# A minibinder interface on the Bacillales protein MutT

An arginine on one helix of the target meets the starting binder through a salt bridge, side-chain packing and a hydrogen bond to its backbone. The target is the DNA mismatch repair protein MutT from Bacillales, possibly a single domain of it, and the binder is a 92-residue miniprotein. All structures and binding effects described here are computed, and none is measured.

Target sequence: MFFVNVQAAIYENHKWLLIKRSEQEEHAAGQLALVGGTVDQELRAEKTLEATLKREVDEEIGIEIDNLRYVNSSSFTTDSGEAVINVVFLCERRSGIPYMKSVDEVDAILWQSTEEILRNPNIPLYLKKDITEARKLIKEEKVI

Starting binder sequence: RLEELRRKVAGVRTYEEAAESFKIAALDFIFGGEDEDPTADEAAEYVRDLIEAIVERGISRDDVLDILRNEFLPRNAEVLEPDVVEALRAIR

Predicted structure:
């Protein structure tokens, strides 16, 4: 059985929106990450991933997002042996200014450029790859 | 451009400072642009100039090539375009 996680890559002014996960989080405590959350296993809806992501982003950092575009999916096993599928969407901020709305989940909000993310040894490779995949999608749009 | 690189690396005195400056300058060039990304040839030309600028600080060319091959490329190969990786790997 897989848990499904969804994350938002938000790019503004040449920087990506990252959060620092709360030290109280069960997994990846204190790490930099894209904002997101786990799909509710009882949820029965169309566009379940997009609806979950919009809710989680609002609940954690108090912004509305739209124009969600699939970037990448990957799978991993947590330290406790849980199988996870992670899905990344490239998103636009529709309204609101990001803040630590869920202080139990978010310790900080940061904006970092692609190169700042890539040179950071404490950011895991999967996040670096997700960011560069999202960046490719942005660059492909400008070619047209 | 070479003059700009010389300014960027002006404070480099040690291997560790050279490695950090190399990483910052190379990633800034490859990923920091607002418009089109550099081609593999443009990236290689920039990195050759970066190597020269660091060597001018007194770091041996062998050490700078070691930084490129054994620190920069292994850490970044999976996020770089394959043709960029090949072009940088070929620098002597």
């Amino acid at each position: 059985m897989f848990f499904v996680n969804v994350q938002a890559a938000i790019y503004e002014n040449h920087k990506w929106l990252l959060i620092k996960r709360s030290e109280q989080e069960e997994h990846a405590a204190g790490q930099l990450a894209l904002v997101g959350g786990t799909v509710d296993q009882e949820l029965r809806a169309e566009k379940t991933l997009e609806a979950t992501l919009k809710r989680e982003v609002d609940e954690e950092i108090g912004i509305e997002i739209d124009n969600l575009r699939y970037v990448n999916s990957s799978s991993f096993t947590t330290d406790s042996g849980e199988a996870v599928i992670n899905v990344v969407f490239l998103c636009e901020r529709r309204s609101g200014i990001p803040y630590m709305k869920s202080v139990d989940e978010v310790d900080a909000i940061l904006w970092q450029s692609t190169e700042e993310i890539l040179r950071n040894p404490n950011i895991p490779l999967y996040l670096k790859k997700d960011i560069t995949e999202a960046r490719k999608l942005i660059k492909e749009e400008k070619v047209i | 451009r070479l003059e700009e690189l010389r300014r960027k690396v002006a404070g480099v005195r040690t291997y560790e400072e050279a490695a950090e400056s190399f990483k910052i300058a190379a990633l800034d060039f490859i990923f920091g642009g607002e418009d089109e990304d550099p081609t593999a040839d443009e990236a290689a030309e920039y990195v050759r100039d970066l190597i020269e600028a660091i060597v001018e600080r007194g770091i041996s060319r062998d050490d700078v090539l070691d930084i490129l091959r054994n620190e920069f490329l292994p850490r970044n190969a999976e996020v770089l375009e394959p043709d960029v990786v090949e072009a940088l790997r070929a620098i002597r």

That arginine is Arg119. With its neighbor Leu118, it faces helix 2 of the binder. The binder's following loop runs past target residues His14, Arg135 and Lys139, while its helix 4 lies against Leu125, Lys128, Lys129 and Thr132. Each mutant is built on, and compared with, the best design so far, called the reference.

## Helix 2 and the start of the loop

The first mutant changes binder Ile24, which packs against target Arg119, to Thr. The predicted effect is neutral, and the reference stands. Thr24 only grazes the arginine, which suggests that close hydrophobic packing at this position contributes little.

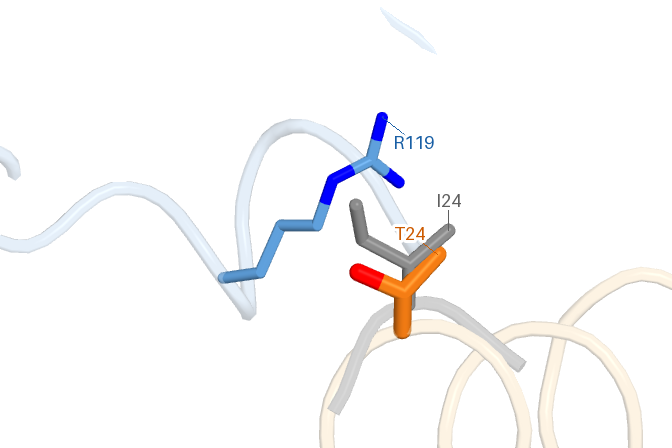
Ile24 to Thr beside target Arg119, with the old side chain in gray, the new one in orange and target residues in blue. Only one of the repeated predictions is pictured each time, with dashes for its possible hydrogen bonds; the text follows the consensus of the predictions, so the two can differ.

Another mutant edits the same neighbor of Arg119, taking Ile24 to Trp. It is disfavored by the calculation and is dropped. Trp24 still packs on Arg119, but the salt bridge between that arginine and binder Asp28 disappears. The bulky indole may keep the arginine from reaching its charged partner.

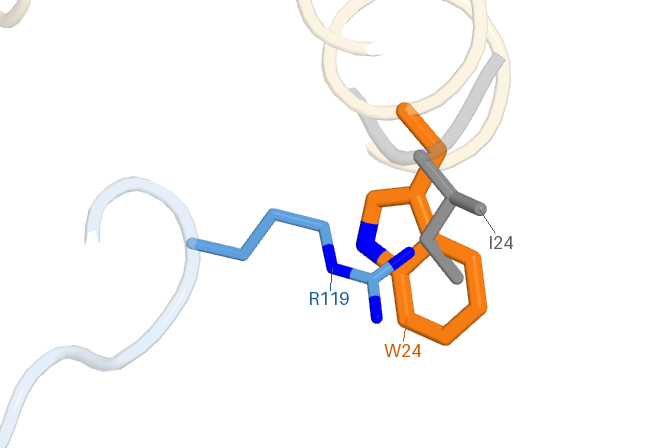
Ile24 to Trp, shown with target Arg119.

In the binder's loop, Phe31 packs against target Thr114, Leu118 and Arg135, and its backbone hydrogen-bonds to Arg135. The edit Phe31 to Trp has a strongly negative predicted effect and is not kept. No reliable bound arrangement emerges, so there are no new contacts to inspect. The space among these target side chains may be too tight for a fused ring system.

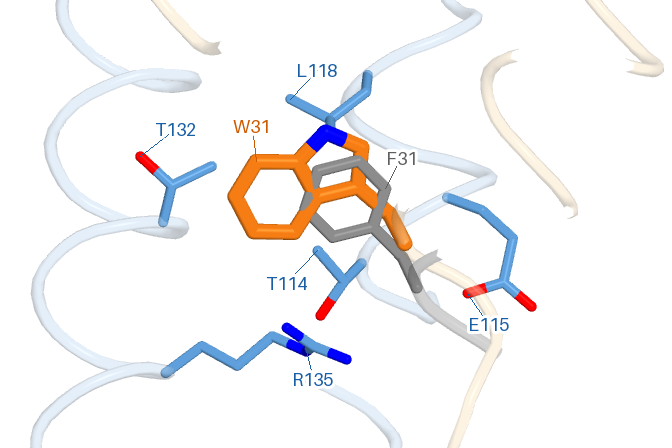
Phe31 to Trp among target Thr114, Glu115, Leu118, Thr132 and Arg135.

Phe31 to Met places a flexible, nonpolar chain in the same space beside Leu118. This mutant is level with the reference by the score, and Phe31 stays. Met31 reproduces the packing and the backbone hydrogen bond, so an aromatic ring appears dispensable. Elsewhere, binder Glu34 loses its hydrogen bond to target His14, and binder Glu78 shifts its packing from Leu125 to Lys129.

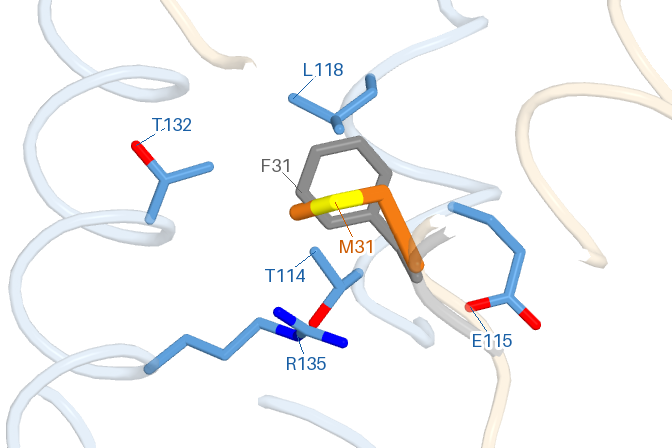
Phe31 to Met, with target Thr114, Glu115, Leu118, Thr132 and Arg135.

The next mutant combines Leu27 to Arg with Phe31 to Glu. Both original binder residues touch target Leu118, and Leu27 also packs on Arg119. The pair is heavily disfavored by the calculation and is discarded. The complex cannot be modelled with confidence. Covering a leucine with charged groups is probably costly, and Arg27 could also repel Arg119, although the two edits cannot be judged separately.

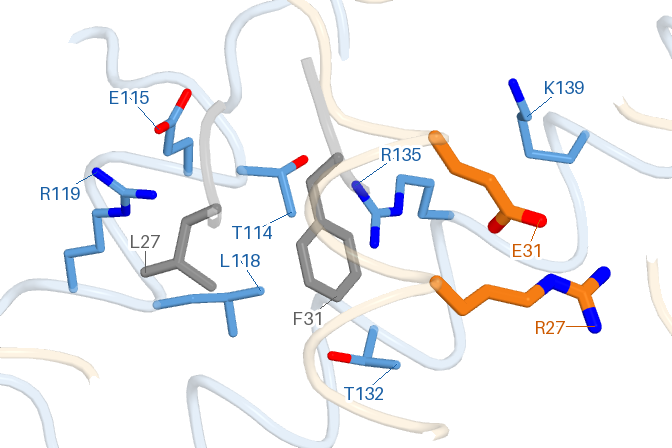
Leu27 to Arg and Phe31 to Glu, with nearby target residues including Leu118, Arg119 and Arg135.

## Helix 4 and the loop

Phe31 to Met now appears together with Glu78 to Asp. Phe31 sits by target Leu118, whereas Glu78, on binder helix 4, packs on Leu125 and forms a salt bridge with Lys129. The mutant is inferior by the score, leaving the reference unchanged. Met31 keeps the contacts of Phe31, and the Glu34 hydrogen bond to His14 is again absent. Asp78 packs on Lys129 without forming the salt bridge. Because Met31 alone is neutral, the shortened acid is the likely cause.

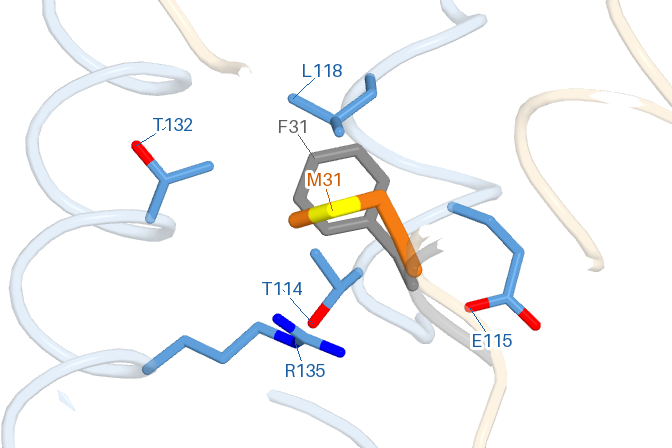
Phe31 to Met in the mutant that also carries Asp78, with target residues including Thr114, Leu118 and Arg135.

The same two binder positions, facing Leu118 and Lys129 respectively, next receive Phe31 to Leu and Glu78 to Ala. Here the predicted effect is sharply negative, and neither edit is retained. The binder finds no dependable placement on the target. Alanine cannot pair with Lys129, and branched leucine may fill position 31 less well than Phe or Met, but the share of each is unknown.

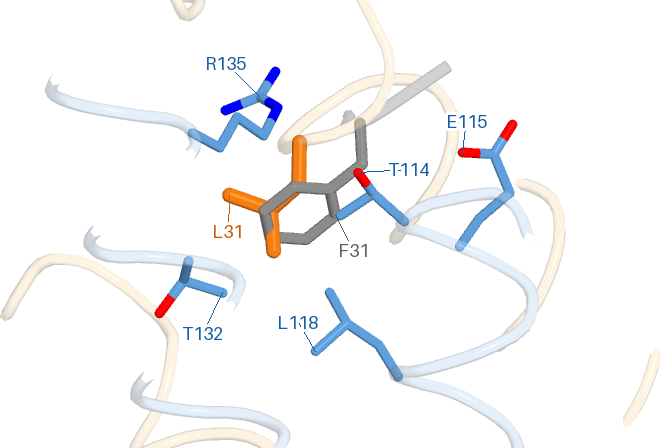
Phe31 to Leu in the mutant that also carries Ala78, with target residues including Thr114, Leu118 and Arg135.

Binder Asn76, also on helix 4, makes only marginal contact with target Leu118. The calculation disfavors Asn76 to Ser, so the asparagine remains. Ser76 has no consistent contact with the target, and Glu78 gains packing on Lys129. These small changes do not explain the result.

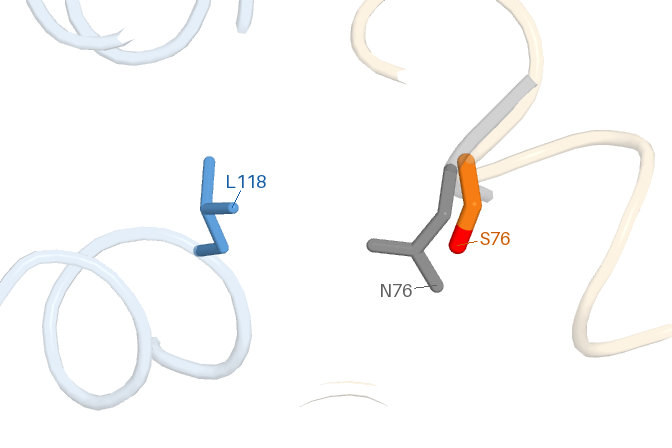
Asn76 to Ser near target Leu118.

A further mutant carries Glu34 to Asn and Asp37 to Lys in the binder's loop. Glu34 packs on and hydrogen-bonds to target His14, and Asp37 forms salt bridges with Arg135 and Lys139. The mutant is far inferior by the score and is set aside. Its binding mode is uncertain. Placing a lysine next to these basic target residues would turn attraction into repulsion, a plausible cause, though Asn34 may contribute too.

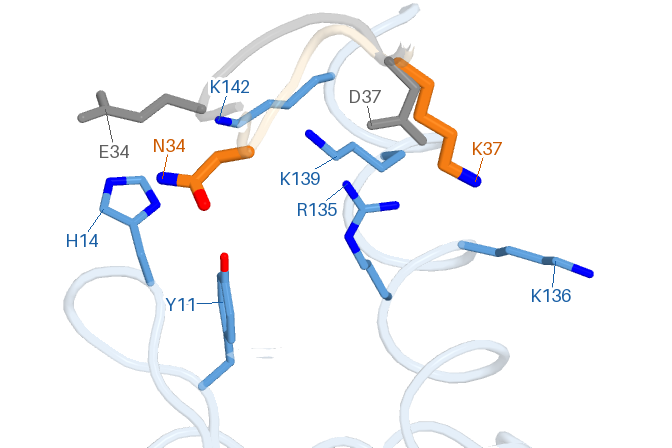
Glu34 to Asn and Asp37 to Lys, laid onto the reference's pose, with target residues including His14, Arg135 and Lys139.

## Contacts with Leu118 and Lys139

On helix 2, binder Leu27 rests against target Leu118 and Arg119. Changing Leu27 to Phe has a negative predicted effect, and the edit is dropped. Phe27 keeps both partners and reaches Glu115, while binder Glu78 loses its packing on Leu125. The larger ring may shift the binder enough to loosen helix 4, but the contacts alone do not establish this.

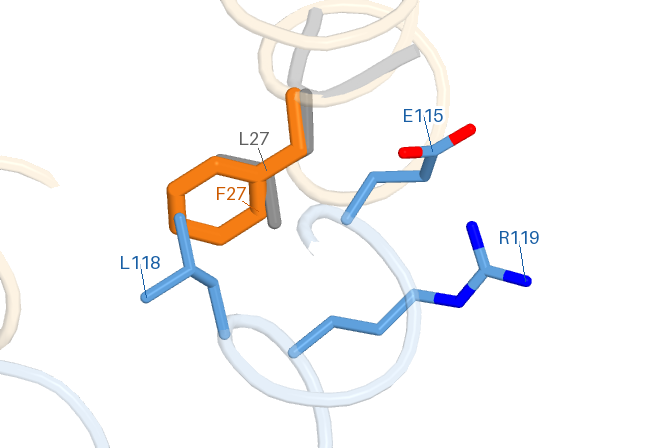
Leu27 to Phe against target Glu115, Leu118 and Arg119.

Asp35 to Glu is paired with Asn76 to Leu. Binder Asp35 hydrogen-bonds to target Lys139 through its backbone, and Asn76 brushes Leu118. The calculation has no clear preference, so the reference is retained. Both new residues behave like the old ones, as is reasonable for a backbone contact and a peripheral one. Binder Lys23 and Glu34 lose their hydrogen bonds to Arg119 and His14, and Glu78 no longer packs on Leu125, with no evident net cost.

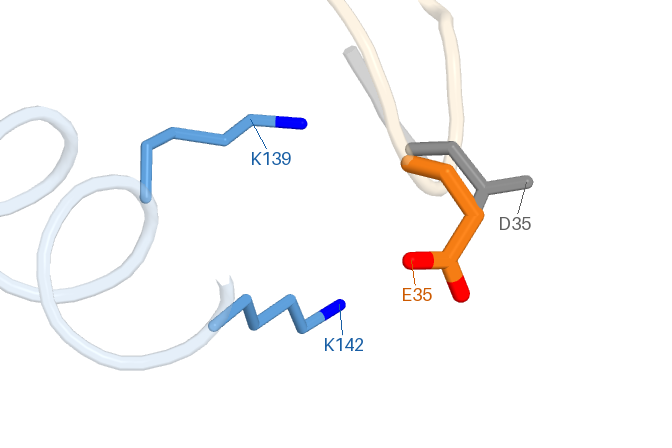
Asp35 to Glu in the mutant that also carries Leu76, near target Lys139 and Lys142.

Binder Gly33 likewise forms a backbone hydrogen bond with target Lys139. Gly33 to Ser is favored by the calculation, and this mutant becomes the reference. Ser33 keeps the same bond and adds no new contact, so the interface does not account for the gain. One possibility is that replacing glycine restricts the loop and lowers the cost of ordering it.

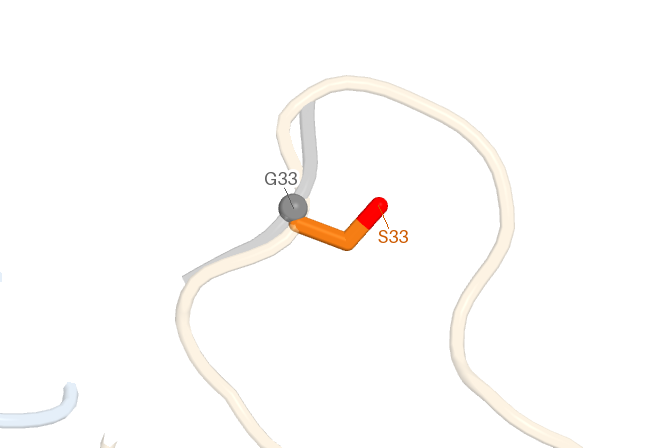
Gly33 to Ser, with no target residue close enough to be drawn.

## Packing across the helical face

On the Ser33 reference, Leu27 to Ile is combined with Val79 to Leu. Binder Leu27 contacts target Leu118 and Arg119, while Val79, on helix 4, packs against Leu118, Lys128, Lys129 and Thr132. The mutant is superior by the score, and both edits carry forward. Ile27 keeps its partners and adds Glu115. Leu79 exchanges Leu118 for Leu125 and holds the rest. Its longer chain may fit better among the nonpolar stems of the lysines, though neither edit is tested alone.

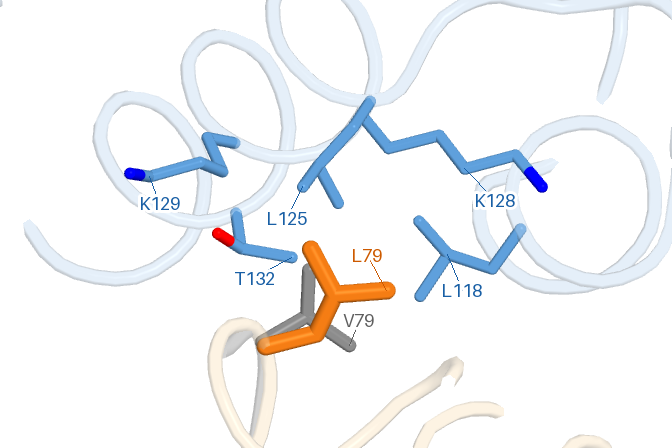
Val79 to Leu in the mutant that also carries Ile27, with target Leu118, Leu125, Lys128, Lys129 and Thr132.

The next edits are Ile24 to Tyr, beside target Arg119, and Phe31 to Gln, against Thr114, Leu118 and Arg135. Their joint predicted effect is strongly negative, and the reference is unchanged. No trustworthy complex is obtained. Tyr24 could crowd the arginine as Trp24 seems to, and Gln31 puts a polar amide against Leu118. Either or both may be responsible.

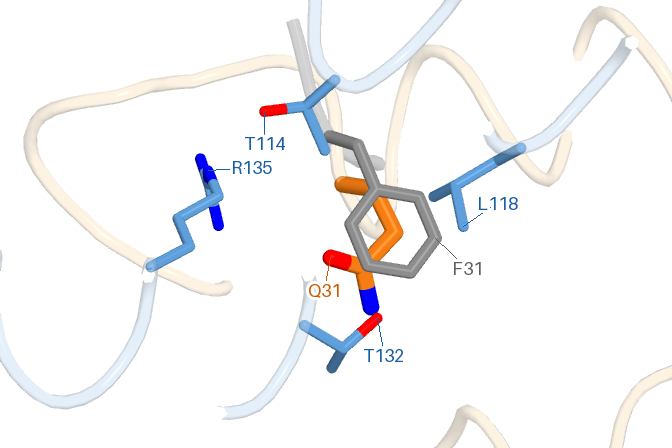
Phe31 to Gln in the mutant that also carries Tyr24, with target Thr114, Leu118, Thr132 and Arg135.

Leu79 to Tyr is joined by Glu81 to Leu. Binder Leu79 packs on target Leu125, Lys128, Lys129 and Thr132, and Glu81, just beyond helix 4, forms a salt bridge with Lys136. This combination is disfavored by the calculation and is not adopted. Tyr79 gains Leu118 but loses Lys129, and Leu81 scarcely reaches Lys136. Binder Asp28 and Phe31 add packing on Arg119 and Thr132, respectively. The lost salt bridge may outweigh this extra packing, or the tyrosine may fit poorly.

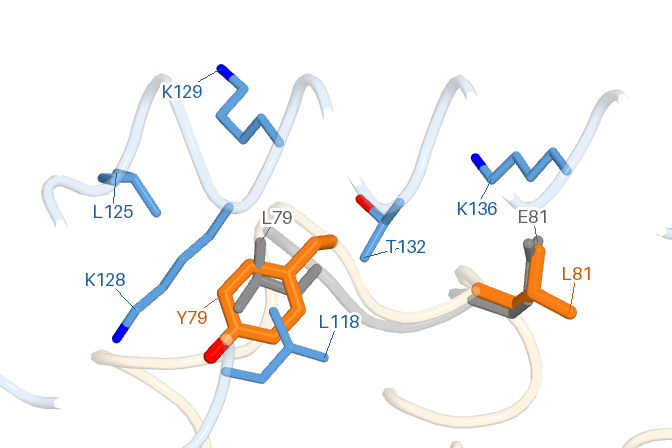
Leu79 to Tyr and Glu81 to Leu, with target Leu118, Leu125, Lys128, Lys129, Thr132 and Lys136.

Ile24 to Asn is combined with Gly32 to Pro. Binder Ile24 packs on target Arg119, and Gly32 lightly touches Glu115. The predicted effect is positive, making this mutant the reference. Asn24 still packs on Arg119, and the backbone hydrogen bond to Arg135 passes from Phe31 to Pro32. Phe31 trades Thr114 for Thr132, Ser33 gains backbone hydrogen bonds to His14 and Glu115, and Ile27 leaves Glu115. Proline may hold the loop in a more complementary shape, but its effect cannot be separated from that of Asn24.

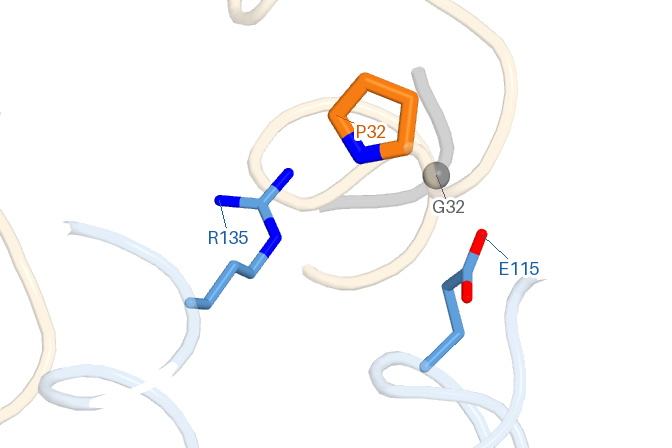
Gly32 to Pro in the mutant that also carries Asn24, with target Glu115 and Arg135.

## The resulting interface

The best design overall carries Asn24, Ile27, Pro32, Ser33 and Leu79. It is far superior to the starting binder by the score, and its interface is predicted with confidence.

Final binder sequence: RLEELRRKVAGVRTYEEAAESFKNAAIDFIFPSEDEDPTADEAAEYVRDLIEAIVERGISRDDVLDILRNEFLPRNAELLEPDVVEALRAIR

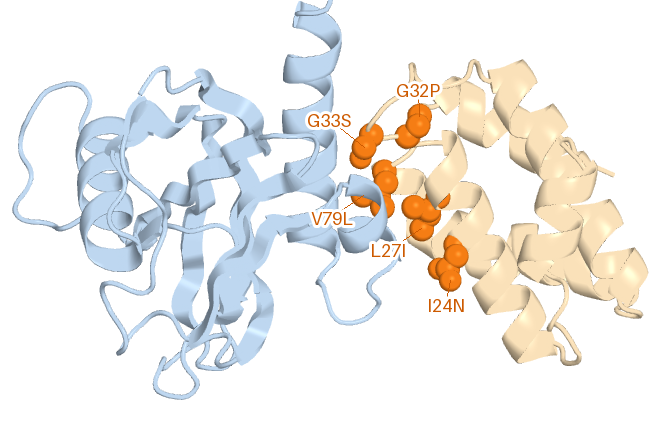
The whole final complex, with the target in pale blue, the binder in pale orange and the side chains that differ from the start as orange spheres.

## What the predictions favor on this target

The predictions favor nonpolar side chains of moderate size at binder positions 27, 31 and 79, covering target Leu118, Leu125, Thr132 and the stems of nearby basic residues. Phe or Met suits position 31, and Ile27 with Leu79 is the preferred pairing. Trp31 and Phe27 are disfavored, as is every combination that puts Glu, Gln or Leu at position 31. Position 24 accepts a small polar residue, whereas large aromatics there are best avoided.

Around this patch, the basic target surface appears to want acidic partners. The best design pairs binder Asp28 with Arg119, Asp37 with Arg135 and Lys139, and Glu81 with Lys136. Glu is preferred to Asp at position 78, although in the final model it meets Lys129 through a backbone hydrogen bond. Mutants that remove or reverse these charges fare worse, though each also carries another edit. Asn76 is preferred to Ser despite its slight contact.

The binder's loop supplies backbone hydrogen bonds to target His14, Glu115, Arg135 and Lys139. Here the predictions favor Ser over Gly at position 33 and, in company with Asn24, Pro at position 32, possibly because a less flexible loop presents its backbone more readily.